Designing a minibinder against gluconokinase

Our target is gluconokinase from Gastropoda: MNKSIIFVIMGVCGSGKTTVAGKLSKEIHCSYRDADNFHSEENKKKMASGYPLTDEVTETVCVETQTQIGPRSDLPRQDRIPWLLAIYGYIKSLSDSNTPGIVTCSALKRKYRDILVFGEDALRKEHAGTQENGCPVLFVYLKGSPTLISARLKERKGHFMPAELLQSQIDILEEPDEFERHVTVDIDCSVDTIVSSIIKHIK

We start from this 83-residue minibinder: NGKKLSEEEKKELFETMKEYIVQFAASMLDLMEKNGSFDEDKMEKVMKEIMKEARKNGFSKEDLDELESIFEEYMELFKKLQQ

Every structure I describe is a model, and every effect on binding is predicted from the modelled interface rather than measured.

In the first trial, with E33R, K34L and K42P on the binder, the modelled complex seems more loosely bound. Binder E33 starts in a salt bridge with target R77, so an arginine there may be repelled, while the proline may disturb the binder's helix 2. The variant can't be placed reliably, and the starting design remains our best so far, the incumbent.

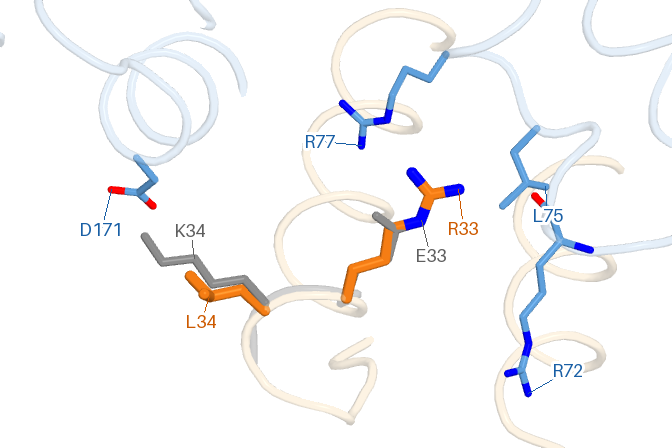
E33R and K34L are overlaid on the earlier pose near target R77 and D171, with old side chains gray, new ones orange and target residues blue. Dashes in these pictures mark polar contacts in a single prediction; some don't hold up in repeat predictions, and the text doesn't count them.

I'd call L5F, K18R and L77A about neutral for predicted binding, so we keep the incumbent. Of the original residues, only L5 even grazes the target, at G158, and none of the replacements makes a lasting contact.

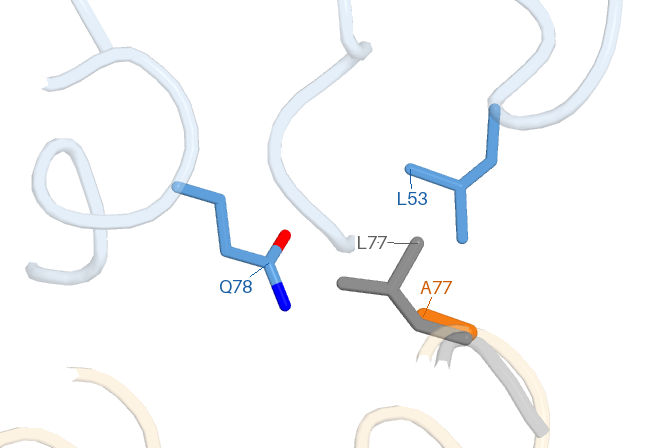
L77A is shown with target L53 and Q78.

For A26M with V46M, the predicted verdict is beneficial, and both carry forward. Binder A26 hardly reaches target R80, whereas the longer methionine rests against it. Binder M46 keeps valine's partners, target P162 and E164, and as the pose shifts, binder K42 gains a salt bridge to target D171. Better filling of the interface may explain the gain, but I can't credit either mutation alone.

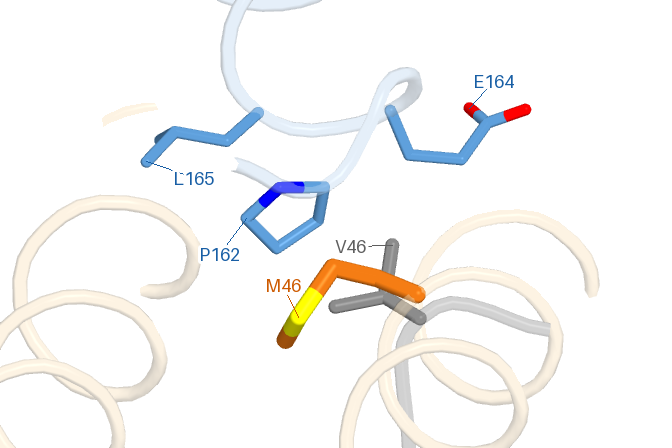
V46M is shown with target P162, E164 and L165.

The predicted outcome of Y20L and F24N for engagement of the target is a large loss. Binder Y20 hydrogen-bonds to the backbone of target F160 and nestles among F160, M161, P162 and L165. Binder F24 covers target E164, L165 and S168. Removing both rings probably hollows out this largely hydrophobic contact, and no credible pose remains.

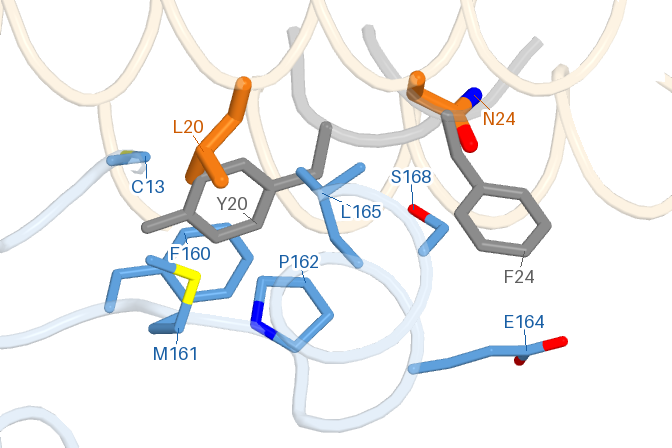
Y20L and F24N appear with target F160, P162, L165 and S168.

Next come F24R and L77M, and predicted affinity worsens sharply, again without a dependable pose. Binder L77 only brushes target I69, so I suspect position 24. Arginine might seem a good partner for target E164, but it would replace a nonpolar ring against target L165 with a charge.

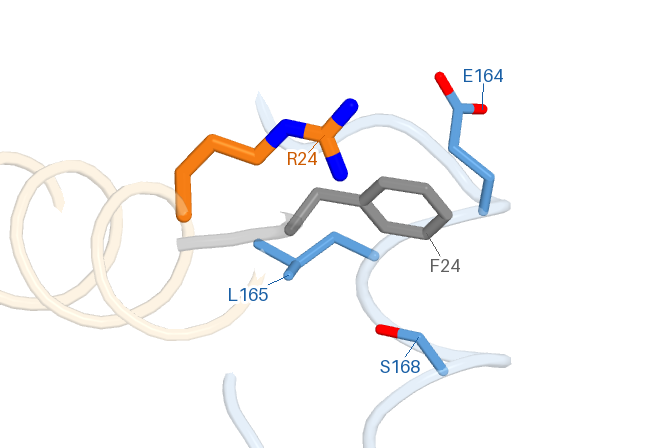
F24R appears with target E164, L165 and S168.

With Q23M and F78N on the binder, predicted affinity increases relative to the incumbent, and we keep both. The pose shifts, and position 23 trades glancing contacts with target L165 and Q169 for packing against target C13. Binder N78 hydrogen-bonds to target Q78, where phenylalanine had no consistent partner. Either the nonpolar contact or the polar one could be helping.

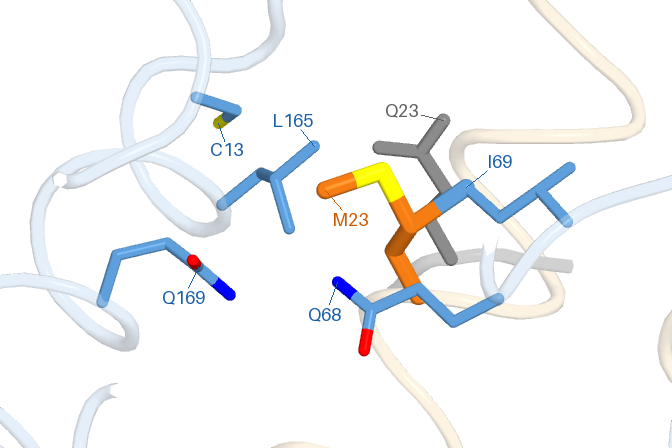
Q23M is drawn with target C13, L165 and Q169.

With E15T, D30E and E33A, the modelled complex seems far more loosely bound. Position 15 stays off the interface. Binder E30 keeps aspartate's links to target R80 and Y112, and takes over the salt bridge to target K109 from binder E33. But binder M26 leaves target R80, and binder K34 loses its hydrogen bond to the backbone of target D171. Perhaps the longer acid pushes helix 1 out of place.

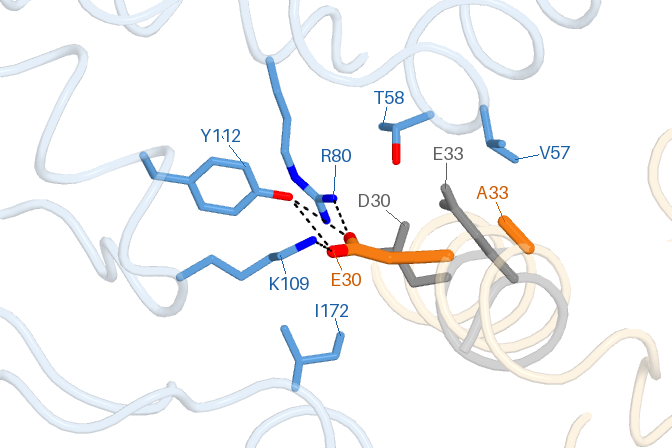
D30E and E33A are shown with target R80, K109 and Y112.

I'd call K18Q with I50F a loser for predicted binding. Binder Q18 just skims target R72, and binder F50 meets target F160 and P162 as isoleucine did. Although binder M46 gains target L165, binder Y20 and E49 lose their hydrogen bonds to the target backbone, possibly because the bulkier ring crowds them.

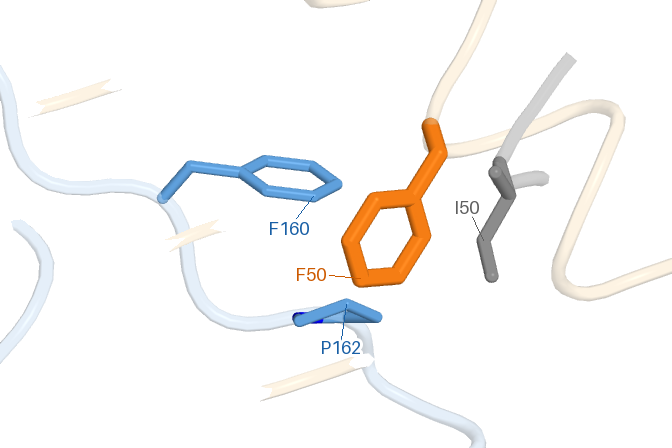
I50F appears with target F160 and P162.

For E53K with S69A, the predicted verdict is strongly detrimental. Lysine lies against target F160 just as glutamate did, but alanine can't keep serine's hydrogen bond to target R72. The lost bond or the reversed charge could matter, though the contacts hardly explain so large a drop.

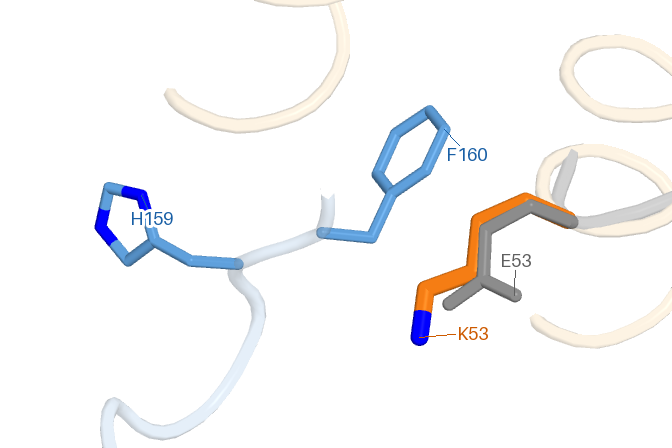
E53K is drawn with target H159 and F160.

The predicted outcome of A25P, D30V and I70P is a large loss of engagement, with no trustworthy pose. Valine can't supply binder D30's salt bridge to target R80 or its hydrogen bond to target Y112. The prolines may also distort helices 1 and 3, the latter where binder I70 meets target R72.

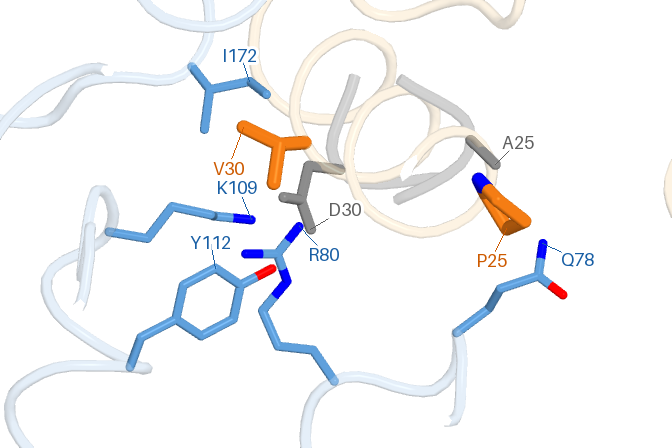
D30V and A25P are overlaid on the earlier pose near target Q78, R80 and Y112.

Now take E49W and E53K: predicted affinity worsens greatly, and the binder's placement becomes uncertain. In the incumbent, E49 touches target P162 and hydrogen-bonds to the backbone of target A163, while binder E53 lies against target F160. E53K has now featured in two large losses, which makes it suspect, though it had company each time.

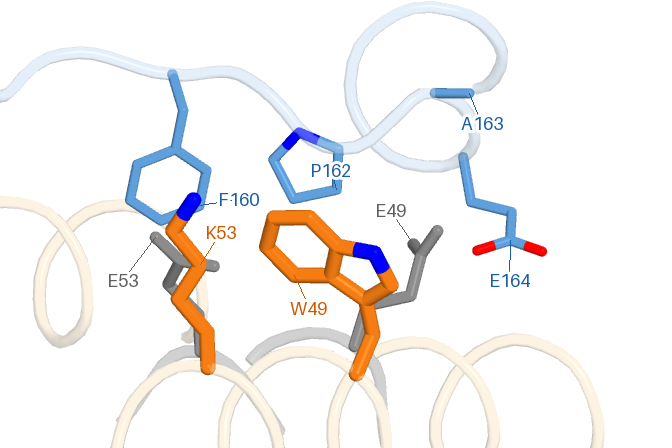
E49W and E53K appear with target F160, P162 and A163.

With L5I, M17D and L31F, predicted affinity falls far below the incumbent's, and no clear pose emerges. Binder L5 is peripheral, but binder M17 leans on target F160, an unlikely place for a charge. Binder L31 fits against target S168, D171 and I172, where phenylalanine may be too bulky.

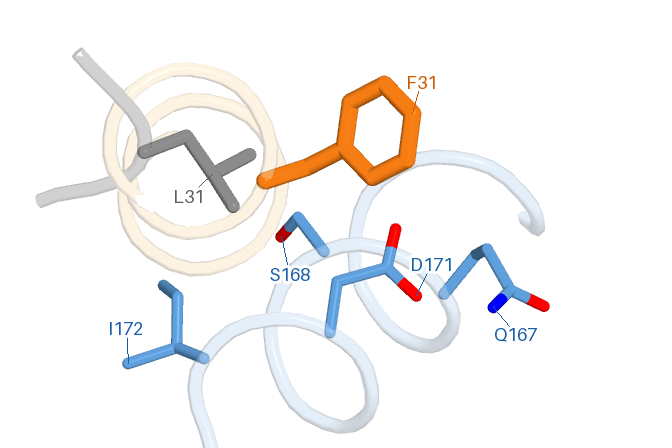
L31F is overlaid on the earlier pose near target S168, D171 and I172.

With E49Y and I70W, the modelled complex seems about as tightly bound, so neither is kept. Tyrosine lies against target F160 and P162 but gives up the hydrogen bond to target A163. Tryptophan meets target L75 and P76 instead of R72. Other contacts come and go as the pose shifts, and the trades apparently cancel.

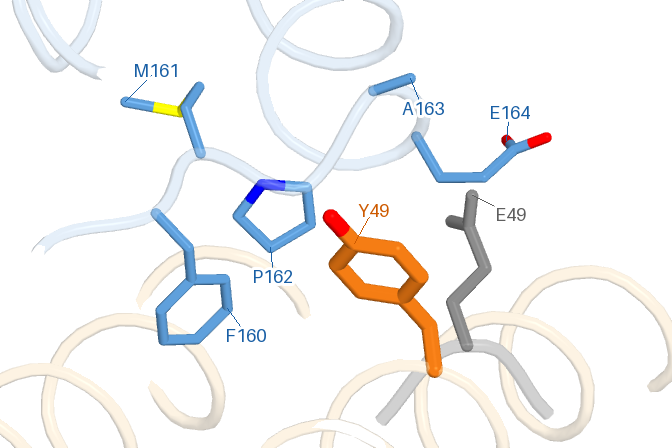
E49Y is shown with target F160, P162 and A163.

I'd call L31N with K34V a heavy loser for predicted binding. Asparagine scarcely reaches target D171 and I172, where leucine sat snugly, and valine can't make lysine's hydrogen bond to the D171 backbone. Binder L29 and E33 gain contact with target R77, but that seems poor compensation.

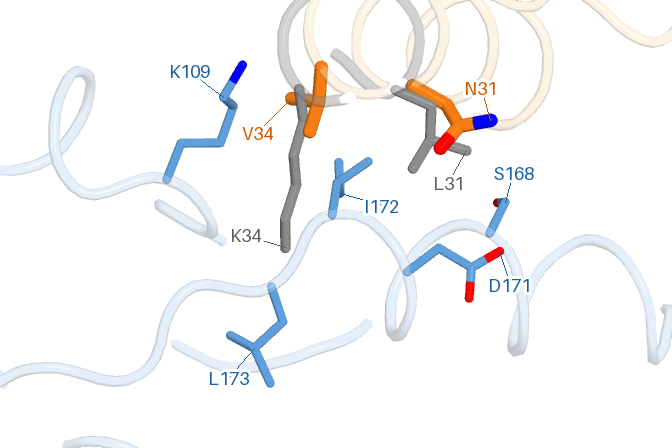
L31N and K34V appear with target K109, D171 and I172.

For L13Q, K18L and Y74L, the predicted verdict is detrimental. Position 13 loses only faint contacts, and binder L18 finds target L53. Binder Y74 had rested on target L75 and Q78 and hydrogen-bonded to the P76 backbone; leucine, with no hydroxyl, meets target V61 instead. The shifted pose also loses salt bridges to target K157 and E164, so the cost may be spread widely.

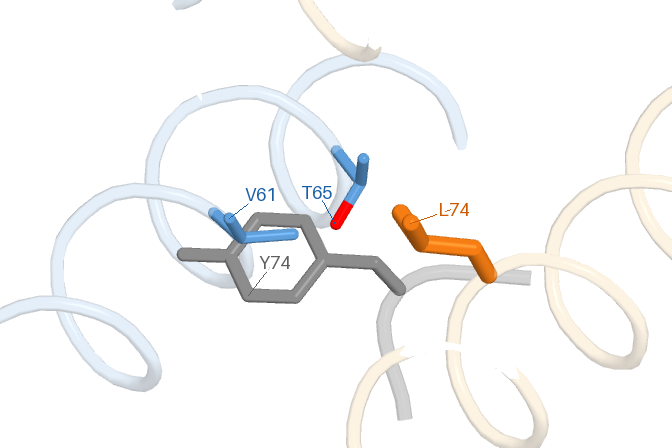
Y74L is drawn with target V61 and T65.

The predicted outcome of V22F, S27D and L77E is an improvement in engagement, and all three join the incumbent. Where valine only grazed target P76, phenylalanine spreads across target H39, P76, R77 and Q78. Binder D27 keeps serine's hydrogen bonds to target S168 and Q169, and adds a salt bridge to target R80. Together these gains seem to outweigh a looser contact between position 77 and target Q78, and losses elsewhere, including binder M23's contact with target C13.

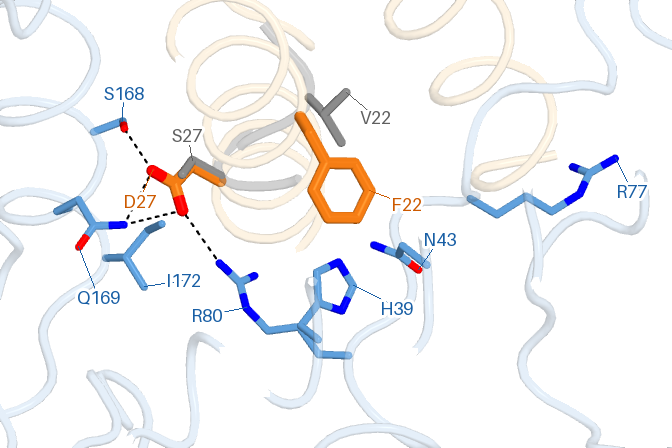
S27D and V22F are shown with target H39, R77, R80, S168 and Q169.

Then we have F24V and E73D, and predicted affinity worsens sharply. Valine holds on to target L165 but loses E164 and S168, and position 73 moves from target R72 to H39 as the binder adopts a different pose. I infer that position 24 needs size as well as hydrophobicity, although E73D may share the blame.

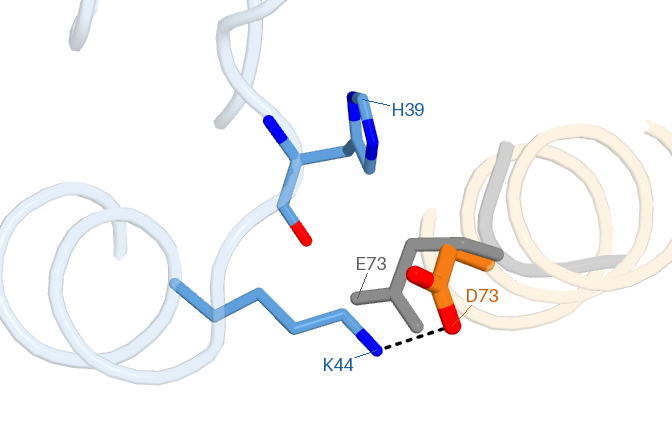
E73D appears with target H39 and K44.

The best design overall carries V22F, Q23M, A26M, S27D, V46M, L77E and F78N, and is predicted to bind far better than the start: NGKKLSEEEKKELFETMKEYIFMFAMDMLDLMEKNGSFDEDKMEKMMKEIMKEARKNGFSKEDLDELESIFEEYMEENKKLQQ

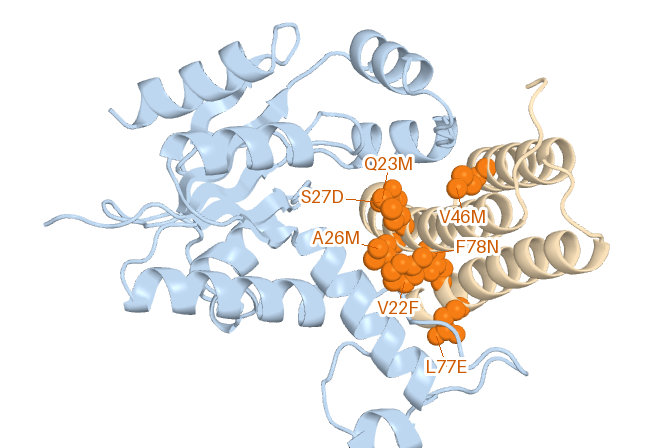
The final complex shows the target in pale blue and the binder in pale orange, with changed side chains as orange spheres.

So what does this target want? Because mutations came in groups, my advice on single positions is inference. The predictions favor a helix 1 with aromatic Y20 and F24, supported by nonpolar M17, against the target stretch from F160 to S168. They favor methionines at binder positions 23, 26 and 46, a ring at 22 against target H39 and P76 to Q78, and leucine at 31 beside target I172.

Around that packing, they favor acids facing target R80 and K109: aspartates at binder positions 27 and 30, and glutamate at 33. Binder K34 and Y74 supply hydrogen bonds to the target backbone, and binder N78 to target Q78.

What the predictions argue against is replacing binder F24, L31 or D30, enlarging binder I50, turning the acids at 33 or 53 positive, and putting prolines into the helices.